The target was an SMI1/KNR4 family protein from Streptomyces.

Target sequence: MNYADTVQDLSPALTALRLLAVDFAQLPAPTERISPIVPKELDLSLHGDLGAFEPWRAALGIAREDIDFHTQGDGQTWVLCADTDYAGARVTLYAYGDVLRRTLTLVGGCHAA

Starting minibinder sequence: MSLKELRRIFKKKGFEIEGVGKISDKTYNLVIYDENEDRLFFAKYDKEKGEVEASDEFIEKLQ

This is the structural model for those sequences.
């Protein structure tokens, strides 16, 4: 495990971030995190709107089948996660949402029960 | 209802189930692609009750 000793060791993540800022300037602004513990990783987090995940997923070229969808916090918070290599860094995309939700009971198709 | 039957219902409305995460014997997390608008929706599905929990927007499109 190789931690970054200097800012230069973060260059892969920093370079990826700069390129994203140019290539995808119109996309919803995420929280960006870079850490010396994982110096080649760039984390992008979207809060308050799960809908912002899809344009970022598409821009990063992540297949829809590779999306991890789970819940946390007693099932109240929906979490989307996906990752890919971009510009020499591993980019992980997160979205957290507590959007208003409703329940629909399907008729006809549920009759077999 | 079975996930196979659910896929057919969704498909008729232009929705493709792209991801399924089994939570329990009865409940699933669904990643849903809207073919018409090229975007994703997300839902929880209770197979025993036939219940879909999702955003207001998705529910209205499904009805």

All structures and binding effects were predicted by computation, and none was measured.

## Mutant 1: position 42

Within the binder, changing F to A at position 42 decreased predicted affinity. F42, on strand 3, had rested against the target's hydrophobic L50, F69, W78 and L80. Alanine gave no reliable pose, suggesting that the starting design depended on this ring. That design remained the template, the best so far.

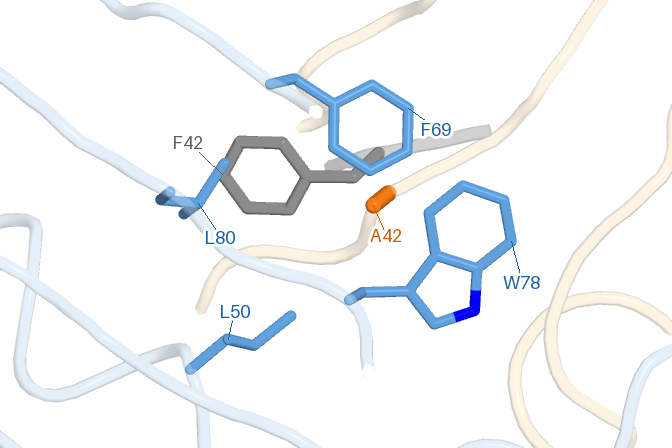
F to A at position 42, with the old side chain gray, the new one orange, and target L50, F69, W78 and L80 blue. Throughout, dashed lines are the polar contacts of just the one model drawn; the text follows the consensus of the predictions, so the two can differ.

## Mutant 2: position 1

With M to S at position 1, the predicted interface was worse than the template's. M1 had touched target L106, a nonpolar contact that small, polar serine probably could not replace. The binder could no longer be placed with confidence, and methionine stayed.

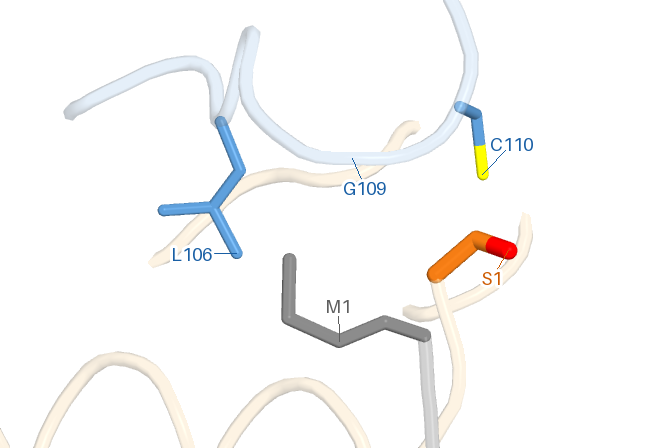
M to S at position 1, with target L106, G109 and C110.

## Mutant 3: position 40

The mutant with L to Y at position 40 was predicted to perform better than the template. On strand 3, leucine had met the target's charged E54 and R64. Tyrosine reached target L50, F53, I67 and L80 and hydrogen-bonded to R64, so a ring with a polar tip apparently suited this hydrophobic patch and its charged edge. Binder R39 also gained a salt bridge to target D98. The edit was kept.

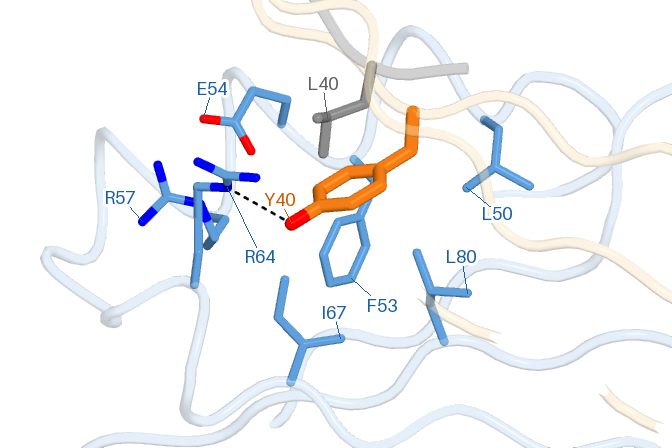
L to Y at position 40, with target L50, F53, R64, I67 and L80.

## Mutant 4: position 42

In the new template, changing F to A at position 42 greatly increased predicted affinity. Alanine gave up the ring's contacts with target L50, W78 and L80 but retained the backbone hydrogen bond to D98. Binder N29 gained hydrogen bonds to target Q76 and W78, and the edit was carried forward.

The same edit had hurt in mutant 1. Once Y40 occupied part of the hydrophobic patch, a second ring may have become an obstacle to a closer fit.

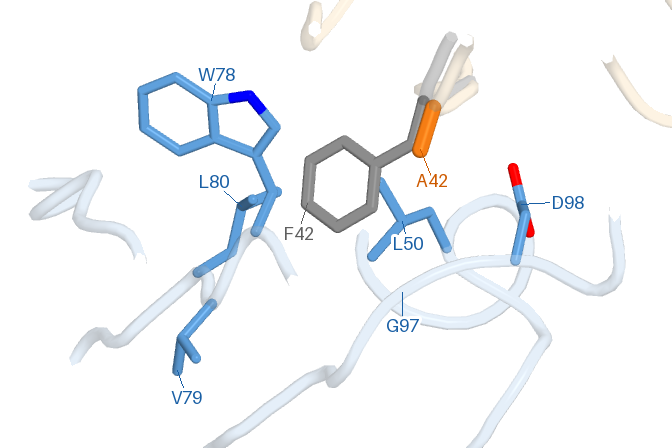
F to A at position 42, with target L50, W78, L80 and D98.

## Mutant 5: positions 23, 29, 55 and 56

With I to E at position 23, N to Y at 29, S to R at 55 and D to E at 56, the modelled interface was far worse than the template's. Binder N29 had hydrogen-bonded to target G75, Q76 and W78, whereas tyrosine lay against F69 in a shifted pose. Binder E23 made no lasting contact, R55 met target V99, and E56 retained only target R102. Losing the asparagine's bonds was a plausible cause, though no edit was isolated. All were discarded.

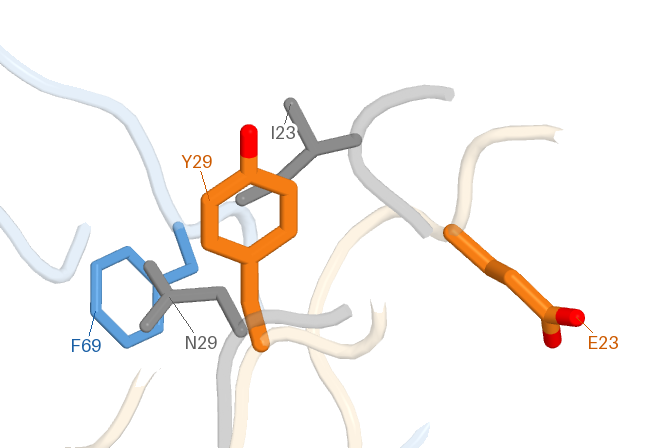
N to Y at position 29 and I to E at 23, with target F69 and the old binder overlaid on the new pose.

## Mutant 6: position 52

The mutant with V to A at position 52 performed worse than the template in the prediction. This strand 4 residue kept its backbone bond to target L104 but lost contact with L106. Valine's branched side chain seemed to add useful packing, and it was retained.

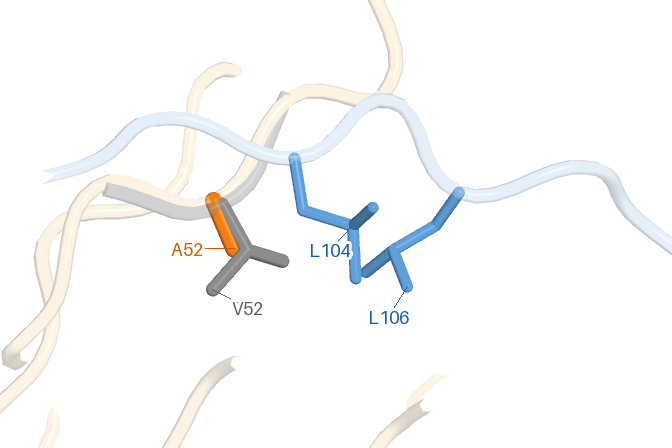
V to A at position 52, with target L104 and L106.

## Mutant 7: positions 6, 18, 54 and 56

Together, L to R at position 6, E to D at 18, A to G at 54 and D to N at 56 sharply decreased predicted affinity. Binder R6 met target L106 while binder M1 lost it, and D18 preserved the salt bridge to target R64. Binder G54 and N56 both lost target R101. Flexible glycine may have loosened strand 4, but its share could not be separated. The template stood.

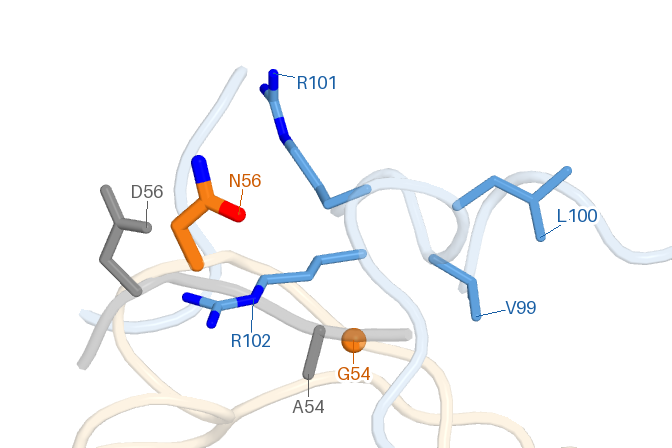
A to G at position 54 and D to N at 56, with target V99 through R102.

## Mutant 8: position 56

For D to S at position 56, the computed interface was about equal to the template's. Serine, on helix 2, still touched target R102 but no longer R101, suggesting that the negative charge was dispensable here. The edit was not adopted.

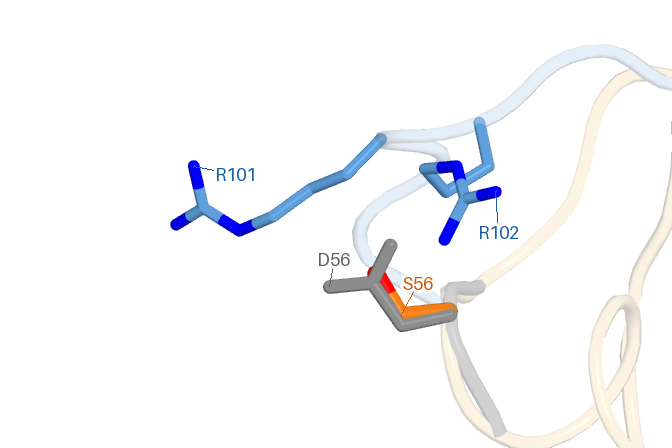
D to S at position 56, with target R101 and R102.

## Mutant 9: position 31

The mutant with V to I at position 31 was predicted to perform on par with the template. The larger side chain on strand 2 kept target F69 and W78 and added L80. However, binder Y40 lost contacts with target G51 and F53, perhaps cancelling the gain. Valine stayed.

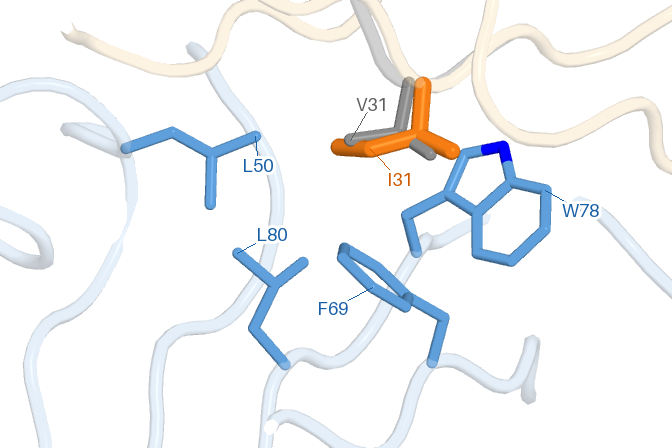
V to I at position 31, with target L50, F69, W78 and L80.

## Mutant 10: position 54

Changing A to D at position 54 lowered expected affinity. Alanine had made backbone hydrogen bonds with target R101 and R102, while aspartate held no stable contact. Its poor fit to strand geometry may have outweighed any attraction to those arginines. The edit was dropped.

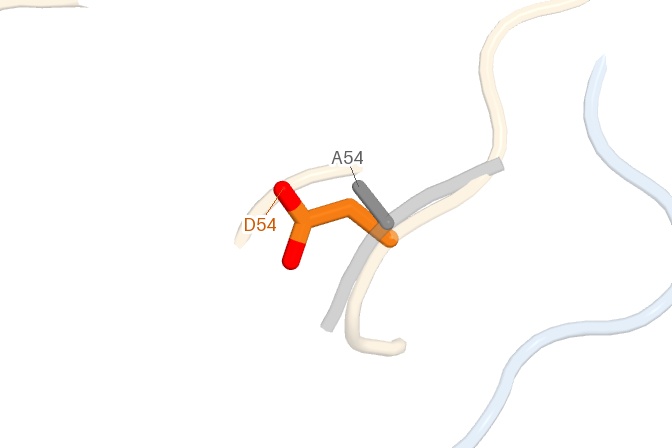
A to D at position 54, with the old binder overlaid on the new pose.

## Mutant 11: position 38

With D to P at position 38, the predicted interface was better than the template's. Aspartate had only grazed target E54, whereas proline settled against it. Removing a negative charge near glutamate, or stiffening this binder loop, could have helped. Proline entered the template.

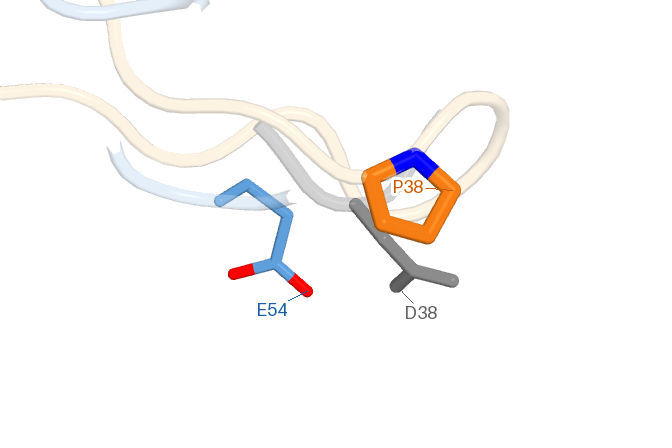
D to P at position 38, with target E54.

## Mutant 12: positions 21, 23, 35 and 50

The mutant combining G to K at position 21, I to L at 23, E to Y at 35 and G to A at 50 was predicted to outperform the template. On strand 1, glancing contacts gave way to K21 lying against target T71 and G75, and L23 against G75. Binder Y35 only brushed target R64, and A50 kept the backbone bond to target L106. Binder L30 gained a backbone hydrogen bond to target W78. Closer strand 1 packing was a possible explanation, but no single edit could be credited. All four were kept.

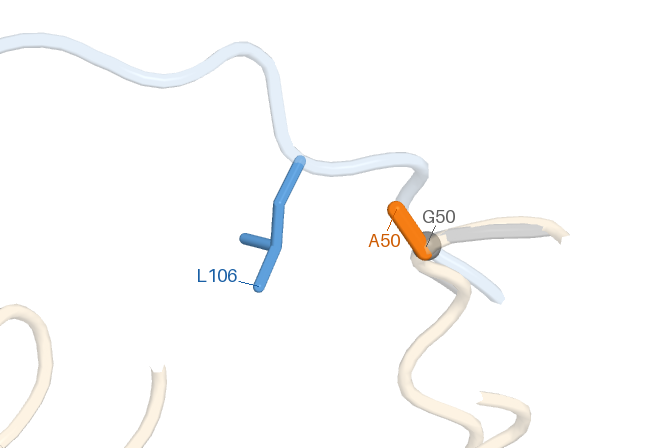
G to A at position 50, with target L106.

## Mutant 13: position 59

Changing I to E at position 59 decreased modelled affinity. From helix 2, isoleucine had contacted target R102 and L104. Glutamate retained only L104 and formed no salt bridge, suggesting that nonpolar packing mattered more than an opposite charge. Isoleucine stayed.

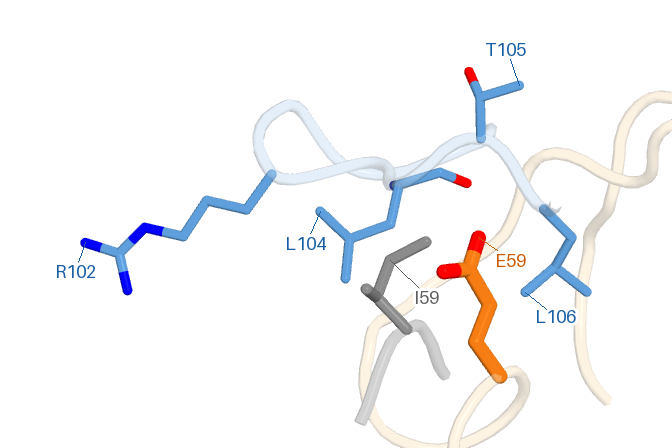
I to E at position 59, with target R102 and L104.

## Mutant 14: positions 21, 23, 30 and 56

With K to R at position 21, L to A at both 23 and 30, and D to E at 56, the computed interface was worse than the template's. Binder R21 traded target T71 and G75 for W78, A23 lost target G75, and E56 lacked the salt bridge to target R102. Binder A30 kept its backbone bond to target W78, but N29 lost its own. Any of these losses could have contributed, and the edits were set aside.

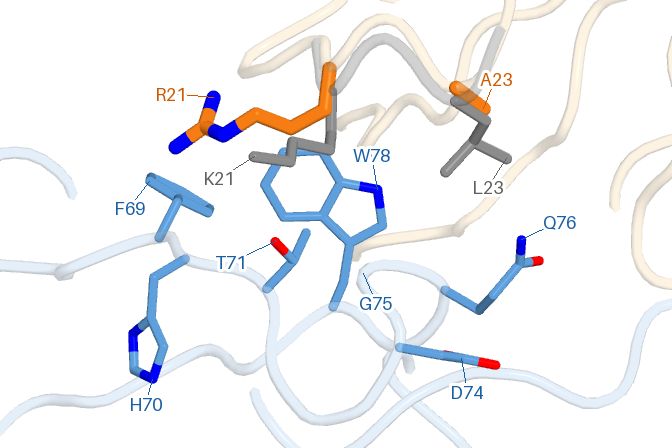
K to R at position 21 and L to A at 23, with target T71, G75 and W78.

## Mutant 15: position 52

The mutant with V to D at position 52 was predicted to perform far worse than the template. Both the backbone bond to target L104 and the contact with L106 vanished, and the pose moved. Alanine had at least preserved the strand pairing, whereas a charge beside these leucines probably disrupted it. The edit was rejected.

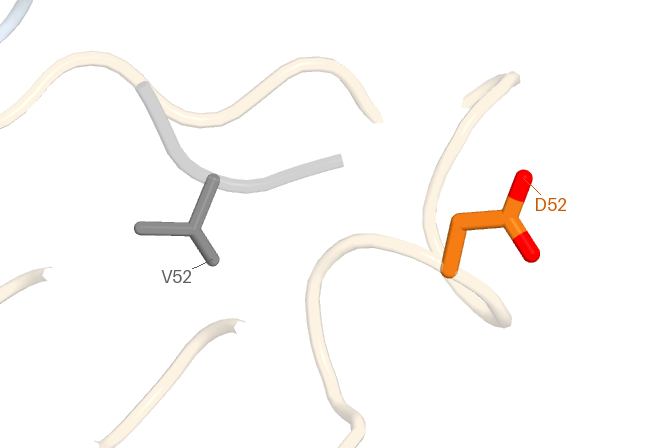
V to D at position 52, with the old binder overlaid on the new pose.

## Mutant 16: position 51

Changing E to T at position 51 left predicted affinity essentially unaltered. Both side chains lay against target T103 and T105, so neither glutamate's length nor its charge seemed necessary. The template was retained.

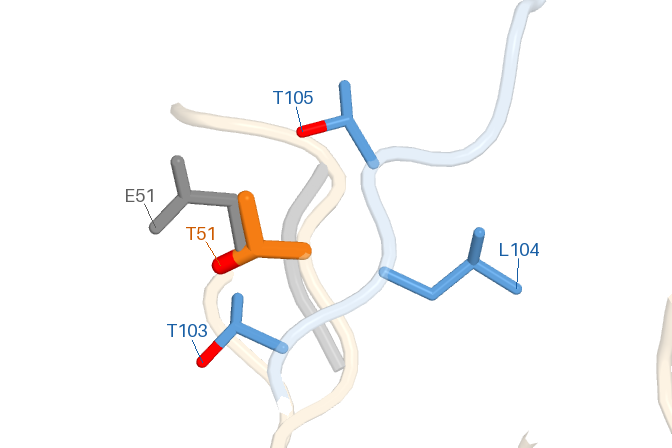
E to T at position 51, with target T103, L104 and T105.

## What the predictions favored

Mutant 12 was the best design, with a confidently predicted interface far better than the starting one. It carried the new residues K21, L23, Y35, P38, Y40, A42 and A50.

Final sequence: MSLKELRRIFKKKGFEIEGVKKLSDKTYNLVIYDYNEPRYFAAKYDKEKAEVEASDEFIEKLQ

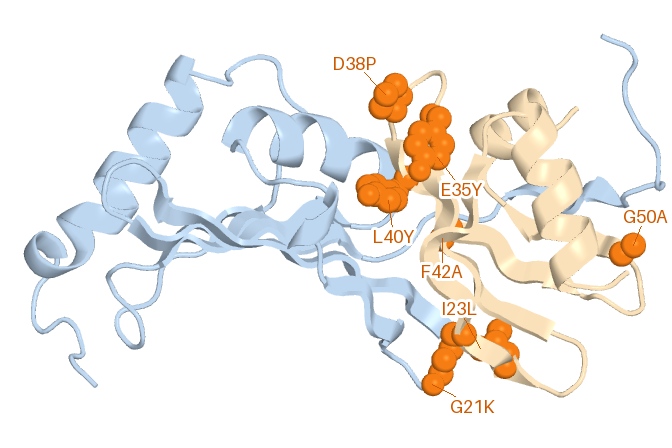
The final complex, with the target pale blue, the binder pale orange, and side chains differing from the start as orange spheres.

At the target's hydrophobic patch around L50, F53, I67 and L80, the predictions favored tyrosine at binder position 40 and, once it was present, a small alanine at 42. Nearby, they accepted valine or isoleucine at 31 and preferred proline to aspartate at 38. Hydrogen-bonding N29, long K21 and nonpolar L23 appeared to suit the target surface around G75, although that evidence came from combined edits.

Along target R101 to L106, the predictions favored backbone pairing through binder positions 50, 52 and 54, supported by nonpolar M1, V52 and I59. Positions 51 and 56 tolerated small polar residues. The changes they disfavored were shrinking M1 or V52, removing F42 without Y40 in place, and introducing acidic side chains at 52, 54 or 59, even where target arginines lay close by.